User: Here is a minibinder designed against the bacterial transcription antitermination protein RfaH.

Target: MHWYLVHTKPRQEKCALDNLRRQGFQCYLPTLPAEKLRQGVLTVADEPLFPRYLFIRLGQGDSAPSWAPIRSTKGVSRLVSFGVEPAKVADSLVEALRAQEASVQAEPARLFKPGERVRLTEAPFAGIEGIYQMADGERRVMVLIELLSKQVRVRVAPANLRKIG

Starting binder: QLTEEEKQKALAIAFQFDWSVRIALRRKRREILLEALERGFPESEELERLLEAIQEAFQEVVEERMEAVIRFFEERERRRRRQ

Predicted structure:
Amino acid sequence: MHWYLVHTKPRQEKCALDNLRRQGFQCYLPTLPAEKLRQGVLTVADEPLFPRYLFIRLGQGDSAPSWAPIRSTKGVSRLVSFGVEPAKVADSLVEALRAQEASVQAEPARLFKPGERVRLTEAPFAGIEGIYQMADGERRVMVLIELLSKQVRVRVAPANLRKIG
Amino acid sequence: QLTEEEKQKALAIAFQFDWSVRIALRRKRREILLEALERGFPESEELERLLEAIQEAFQEVVEERMEAVIRFFEERERRRRRQ
Repeated sequence: MHWYLVHTKPRQEKCALDNLRRQGFQCYLPTLPAEKLRQGVLTVADEPLFPRYLFIRLGQGDSAPSWAPIRSTKGVSRLVSFGVEPAKVADSLVEALRAQEASVQAEPARLFKPGERVRLTEAPFAGIEGIYQMADGERRVMVLIELLSKQVRVRVAPANLRKIG
Repeated sequence: QLTEEEKQKALAIAFQFDWSVRIALRRKRREILLEALERGFPESEELERLLEAIQEAFQEVVEERMEAVIRFFEERERRRRRQ
């Protein structure tokens, strides 16, 4: 079993990944979270780290015509080959990329740190101060506020928070 | 003549280099976003266009480099086979 390199059609990396996985192939598409601000809402989406490239794990005994299903998969442009042989990628590279991706996914998700004081800017809580708790999925964060002398956790968009200090 | 190990090493270097550039770019982009949010410009279409332009410029350079490395090996192997 070796890792090989798949070249995808432009902006079809996830499409190719999904279709190859449906055929039973083990695939790896490295991604990087990207923060985007649209109309006052901060969102996070995963972007391919290497546009148009993903990795596929293939067996050694199927070297010849078994590659045709990969090349005909929706979203795939070609299986990268040097001559007649598919281009091998070192296992250590894929392992390093997975480790690095995991580290980055943890780091970039935090525009705010737990325990930071924030002010909410959107109704109905506009002007209320709270304590940033954690990220809550792709589009929300948890903020602890005080309402009627009770602590309440609210889910808000990060773009509707402002750091106080 | 390049061995299989040398080709794998060259690919690894290219991917690790592109990784490093991508991480640095993302960190810088994130710094710009955080500063803009602190100044109260979260709705600036101009800021969004600037960040997209910066990312697009660097993404183009990285993509061209990766393509060049891969095509170099593809073309070299084709020419060798024909001889």

How does it sit?

Model: Two helices lie across the target. On the first, Phe15 nestles among the target's Leu5, Phe50, Phe55 and Leu93, while arginines reach the stretch from target Leu32 to Glu35. The second helix covers the target's Pro51 and Tyr53, and both meet its Phe82. All structures and binding outcomes here are predicted, not measured.

User: What do the binder mutations Ala12Val and Met66Gln do together?

Model: They are predicted to impair binding. Position 12 still touches the target's Leu93, and position 66 its Tyr53. Valine adds bulk and glutamine puts a polar amide against an aromatic ring, but the contacts don't show which matters. The start remains the working design.

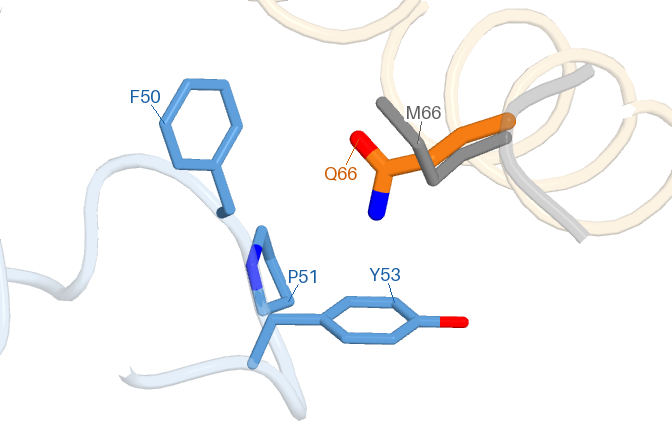
Met66Gln near target Phe50, Pro51 and Tyr53, with the old side chain gray, the new one orange and target residues blue. In every panel, a dashed line is a polar contact in that particular model; the text counts only contacts that most of the models share.

User: What about Glu63Trp?

Model: Predicted affinity is lower. Tryptophan keeps the contact with target Pro51 and adds Arg52, but the binder shifts, and its Arg29 loses a hydrogen bond to the backbone of target Glu35. The bulky ring may fit only by displacing the binder.

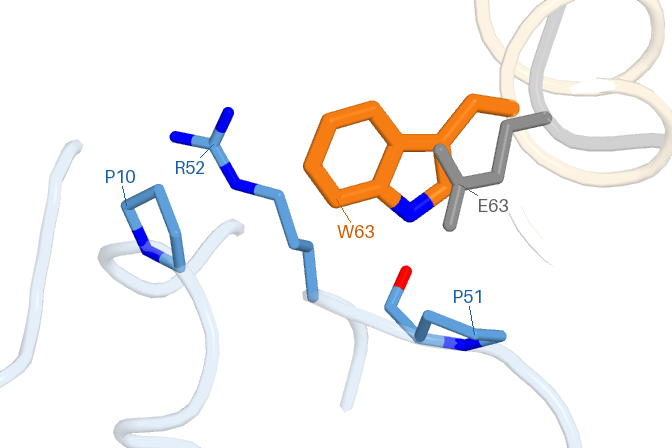
Glu63Trp beside target Pro10, Pro51 and Arg52.

User: And Leu34Asp?

Model: This is predicted to be neutral, so it isn't kept. The binder moves, and this first-helix position trades target Leu111 for Phe112. Tolerating a charge in place of leucine suggests that the original contact contributes little.

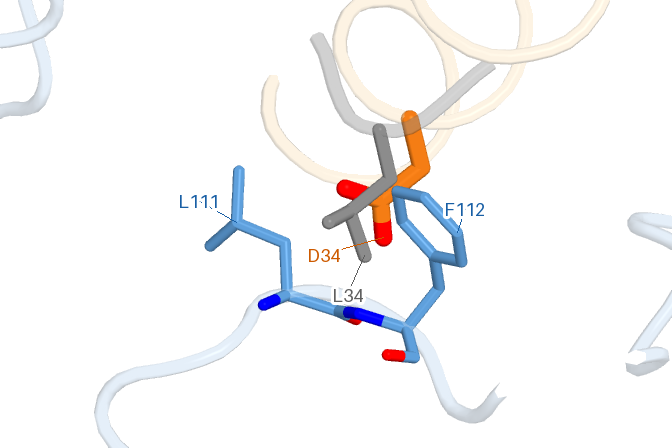
Leu34Asp near target Leu111 and Phe112, with the old binder laid onto the new pose.

User: How does Phe15Tyr fare?

Model: It is predicted to be deleterious. The ring still meets the target's Phe50, Phe55 and Leu93 but loses Leu5, and binder Arg22 loses its hydrogen bond to the backbone of target Leu49. This greasy pocket probably has little to offer a hydroxyl.

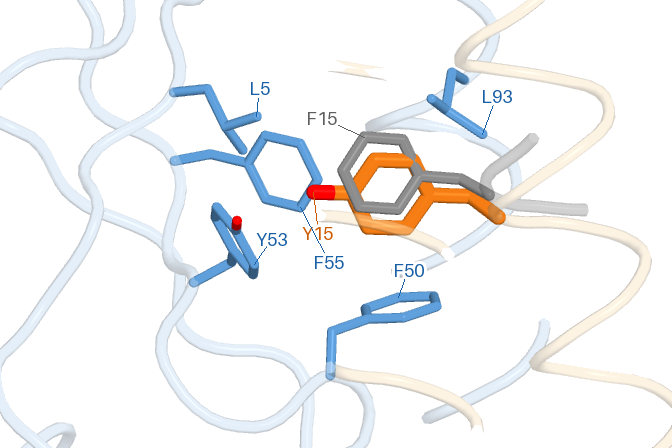
Phe15Tyr among target Leu5, Phe50, Tyr53, Phe55 and Leu93.

User: What happens with Leu11Ile and Arg29Ala?

Model: The pair lowers predicted affinity. Isoleucine stays against target Phe82, as leucine did, whereas alanine cannot make arginine's hydrogen bond to the backbone of target Glu35. That loss is a plausible cause, though neither mutation is tested alone.

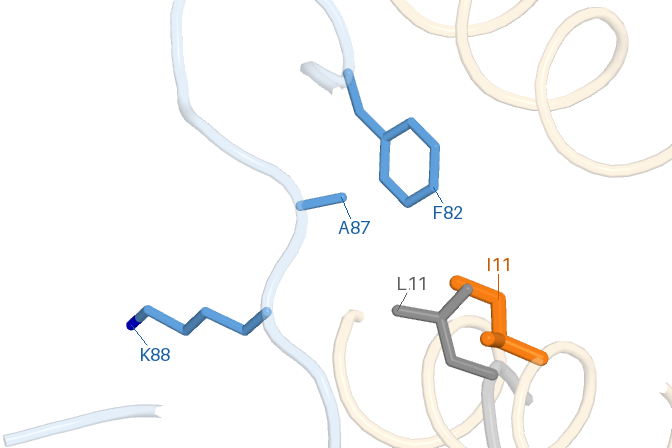
Leu11Ile near target Phe82, Ala87 and Lys88.

User: And Phe15Glu with Pro42Leu?

Model: They are predicted to impair binding severely. The binder can no longer be placed reliably, so its new contacts are unknown. Phe15 had filled the hydrophobic pocket, and the loop residue Pro42 had touched target Leu37. Burying a charge in that pocket would be costly, but the loop change may contribute too.

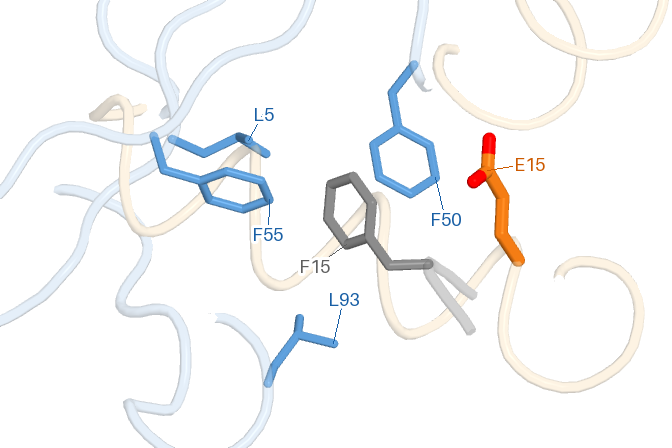
Phe15Glu among target Leu5, Phe50, Phe55 and Leu93, with the variant laid onto the earlier design's pose.

User: What does Gln16Asn do?

Model: Predicted affinity falls. Glutamine rests against target Leu93, while asparagine, one carbon shorter, only grazes it. The amide is preserved, so reach may be what matters in this pose.

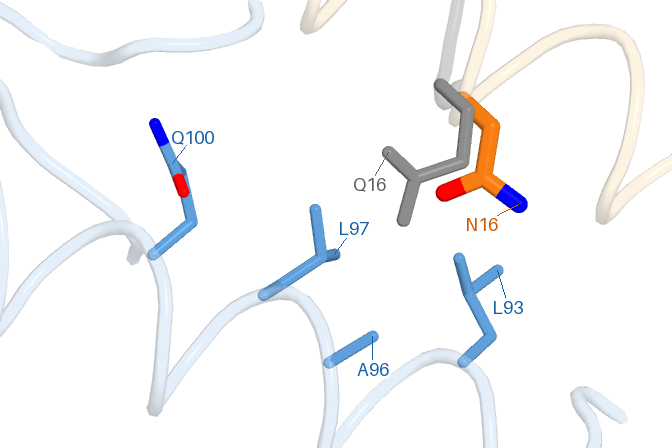
Gln16Asn near target Leu93, Ala96, Leu97 and Gln100.

User: How about Trp19Tyr with Phe73Leu?

Model: Together they are predicted to improve binding, and this becomes the working design. Tryptophan touched the target's Leu49, Leu97, Gln100 and Val104, hydrogen-bonding to Gln100. Tyrosine keeps only Leu49 and Gln100, without that bond, but gains Phe50 at the pocket's edge. Leu73, late in the second helix, stays on target Phe82. Either smaller side chain might fit more comfortably, so the credit cannot be assigned.

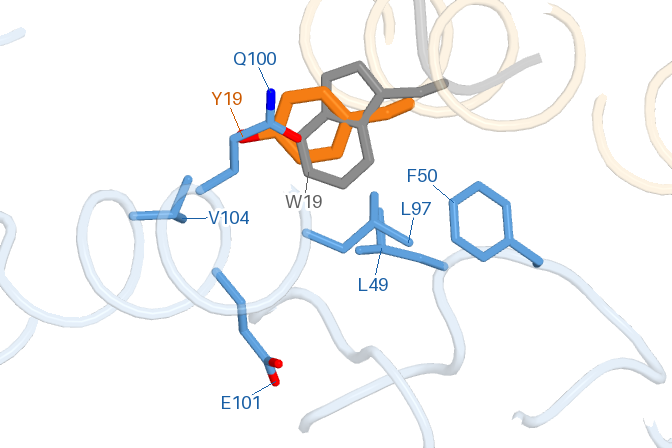
Trp19Tyr near target Leu49, Phe50, Leu97, Gln100 and Val104.

User: And Leu73Val on that background?

Model: Predicted affinity is higher, so the working design now carries Tyr19 and Val73. Valine still touches target Phe82. Elsewhere, binder Gln8 gains target Ala90, binder Phe58 gains target Pro51, and binder Arg29 forms a salt bridge with target Glu47, although binder Gln16 loses its contacts. A compact side chain here may let the helices settle better.

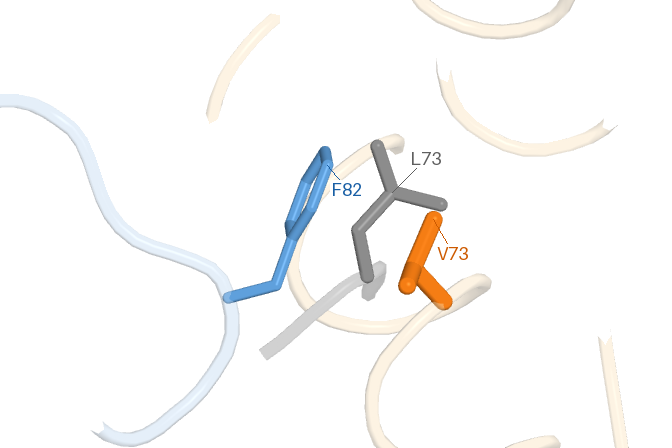
Leu73Val beside target Phe82.

User: What about Ala12Asn and Ser44Ala?

Model: That combination is predicted to be deleterious. Asparagine hardly reaches target Leu93, which alanine contacted, and position 44 only brushes the target around Leu37 before and after. The binder shifts, and its Glu63 loses a hydrogen bond to target His7. A polar group may suit Leu93 poorly, though the two effects aren't separated.

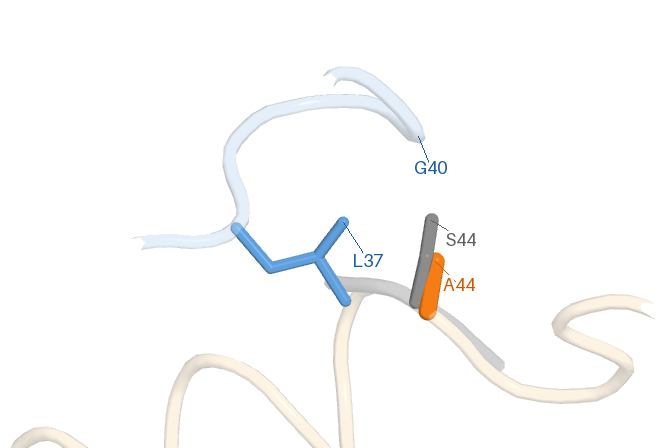
Ser44Ala near target Leu37 and Gly40, with the old binder laid onto the new pose.

User: How do Leu37Tyr and Gln59Asp compare with the working design?

Model: Their predicted affinity is lower. The binder's position 37 makes no lasting target contact with either side chain. On the second helix, aspartate keeps target Pro51 but loses Arg52, despite their opposite charges. The pose changes, and binder Arg22 loses its salt bridge to target Glu47. Aspartate may be too short, but tyrosine could also play a part.

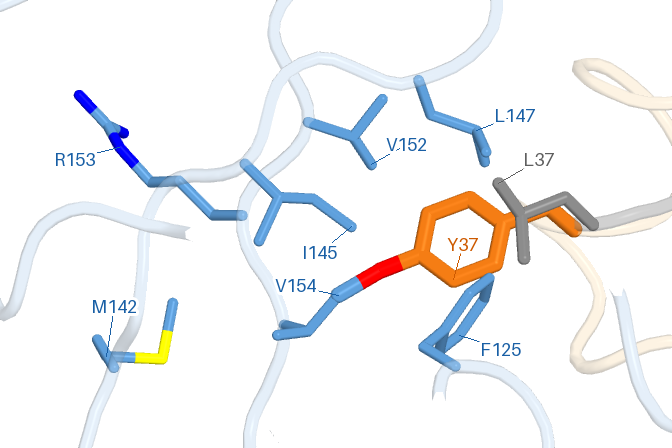
Leu37Tyr with target residues including Phe125, Met142, Ile145 and Leu147.

User: What does Met66Leu do?

Model: It is predicted to impair binding sharply. In the working design, methionine touches the target's Leu5 and Tyr53, whereas leucine meets Phe50 and Tyr53. The binder moves, and its Arg22 and Arg29 both lose their salt bridges to target Glu47. Hydrophobicity alone seems insufficient, and methionine's long, unbranched shape probably matters too.

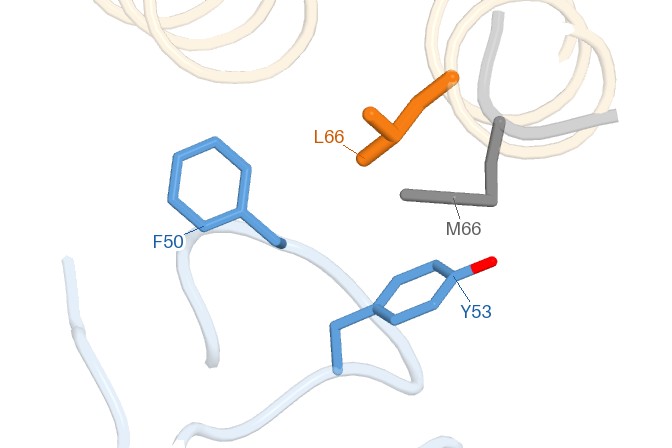
Met66Leu near target Phe50 and Tyr53, with the old binder laid onto the new pose.

User: And Gln8Glu with Ser44Ala?

Model: These are predicted to be deleterious. Glutamate keeps glutamine's contact with target Lys88 but loses Ala90, and no salt bridge appears to compensate. Position 44 remains marginal. Ser44Ala is never tested alone, so the blame stays uncertain.

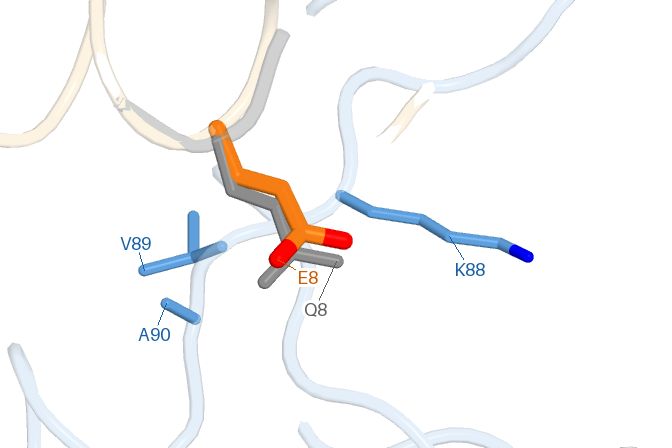
Gln8Glu near target Lys88, Val89 and Ala90.

User: How does Gln59Tyr fare?

Model: Predicted affinity drops. Tyrosine keeps target Pro51 and hydrogen-bonds to Glu47 but, like aspartate, loses Arg52. The binder shifts, and its Arg29 gives up the salt bridge to target Glu47. The new bond apparently doesn't repay those losses.

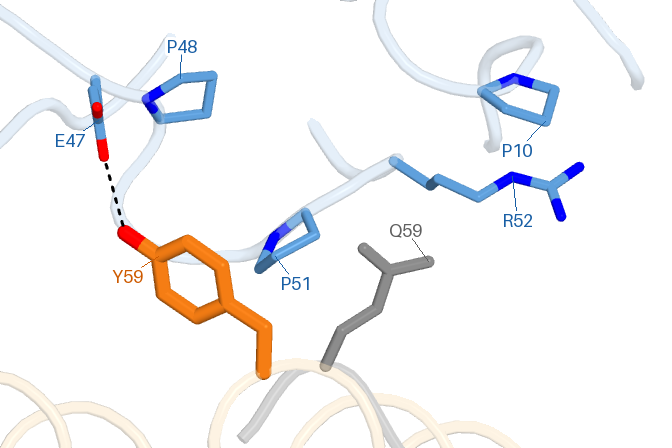
Gln59Tyr near target Glu47, Pro48, Pro51 and Arg52.

User: What about Lys7Met with Phe15Leu?

Model: They are predicted to be strongly deleterious. Methionine lies against target Phe82, as lysine did. Leucine keeps the target's Phe50, Phe55 and Leu93 but, like tyrosine, loses Leu5, and the binder is displaced. An underfilled pocket is a likely explanation, although Lys7Met cannot be cleared.

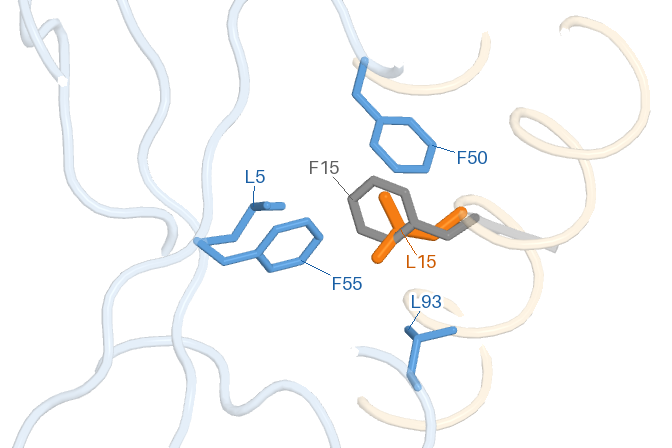
Phe15Leu among target Leu5, Phe50, Phe55 and Leu93.

User: Which design is best overall?

Model: The one from round nine, which differs from the start by Trp19Tyr and Phe73Val. Its predicted affinity is far higher than the starting design's, and its interface is modelled with confidence.

Final binder: QLTEEEKQKALAIAFQFDYSVRIALRRKRREILLEALERGFPESEELERLLEAIQEAFQEVVEERMEAVIRFVEERERRRRRQ

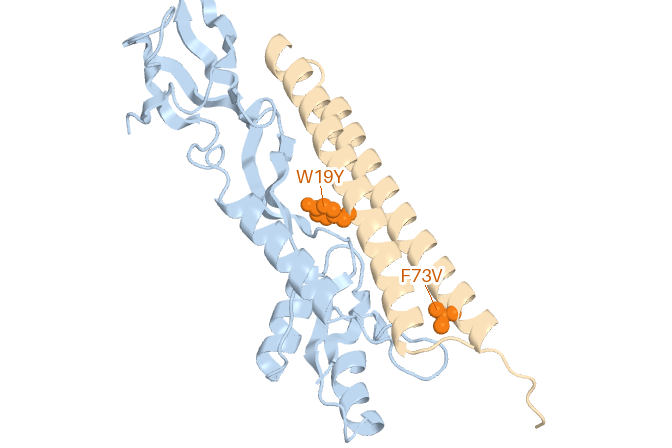
The whole final complex, with the target pale blue, the binder pale orange and the side chains that differ from the start as orange spheres.

User: So what does this target want from a binder?

Model: The predictions favor a closely fitted hydrophobic center. Binder Phe15 fills the pocket of target Leu5, Phe50, Phe55 and Leu93, with the flexible Met66 reaching target Leu5 and Tyr53. Beside target Phe82, they favor a compact valine at binder position 73. Tyrosine at 19 fits against target Leu49 and Phe50, though its own benefit isn't isolated.

Around that center, they favor keeping long polar side chains. Binder Arg22 and Arg29 pair with target Glu47 and hydrogen-bond to the target's backbone, binder Gln59 spans target Pro51 and Arg52, and binder Glu63 engages target His7, Arg52 and Tyr53.

They argue against polar or smaller replacements at binder position 15, branching at 66, bulky rings at 59 or 63, and shortening Gln16. With less certainty, they favor leaving alanine at 12. A new contact is worth little in these models if it pulls the binder away from those it already makes.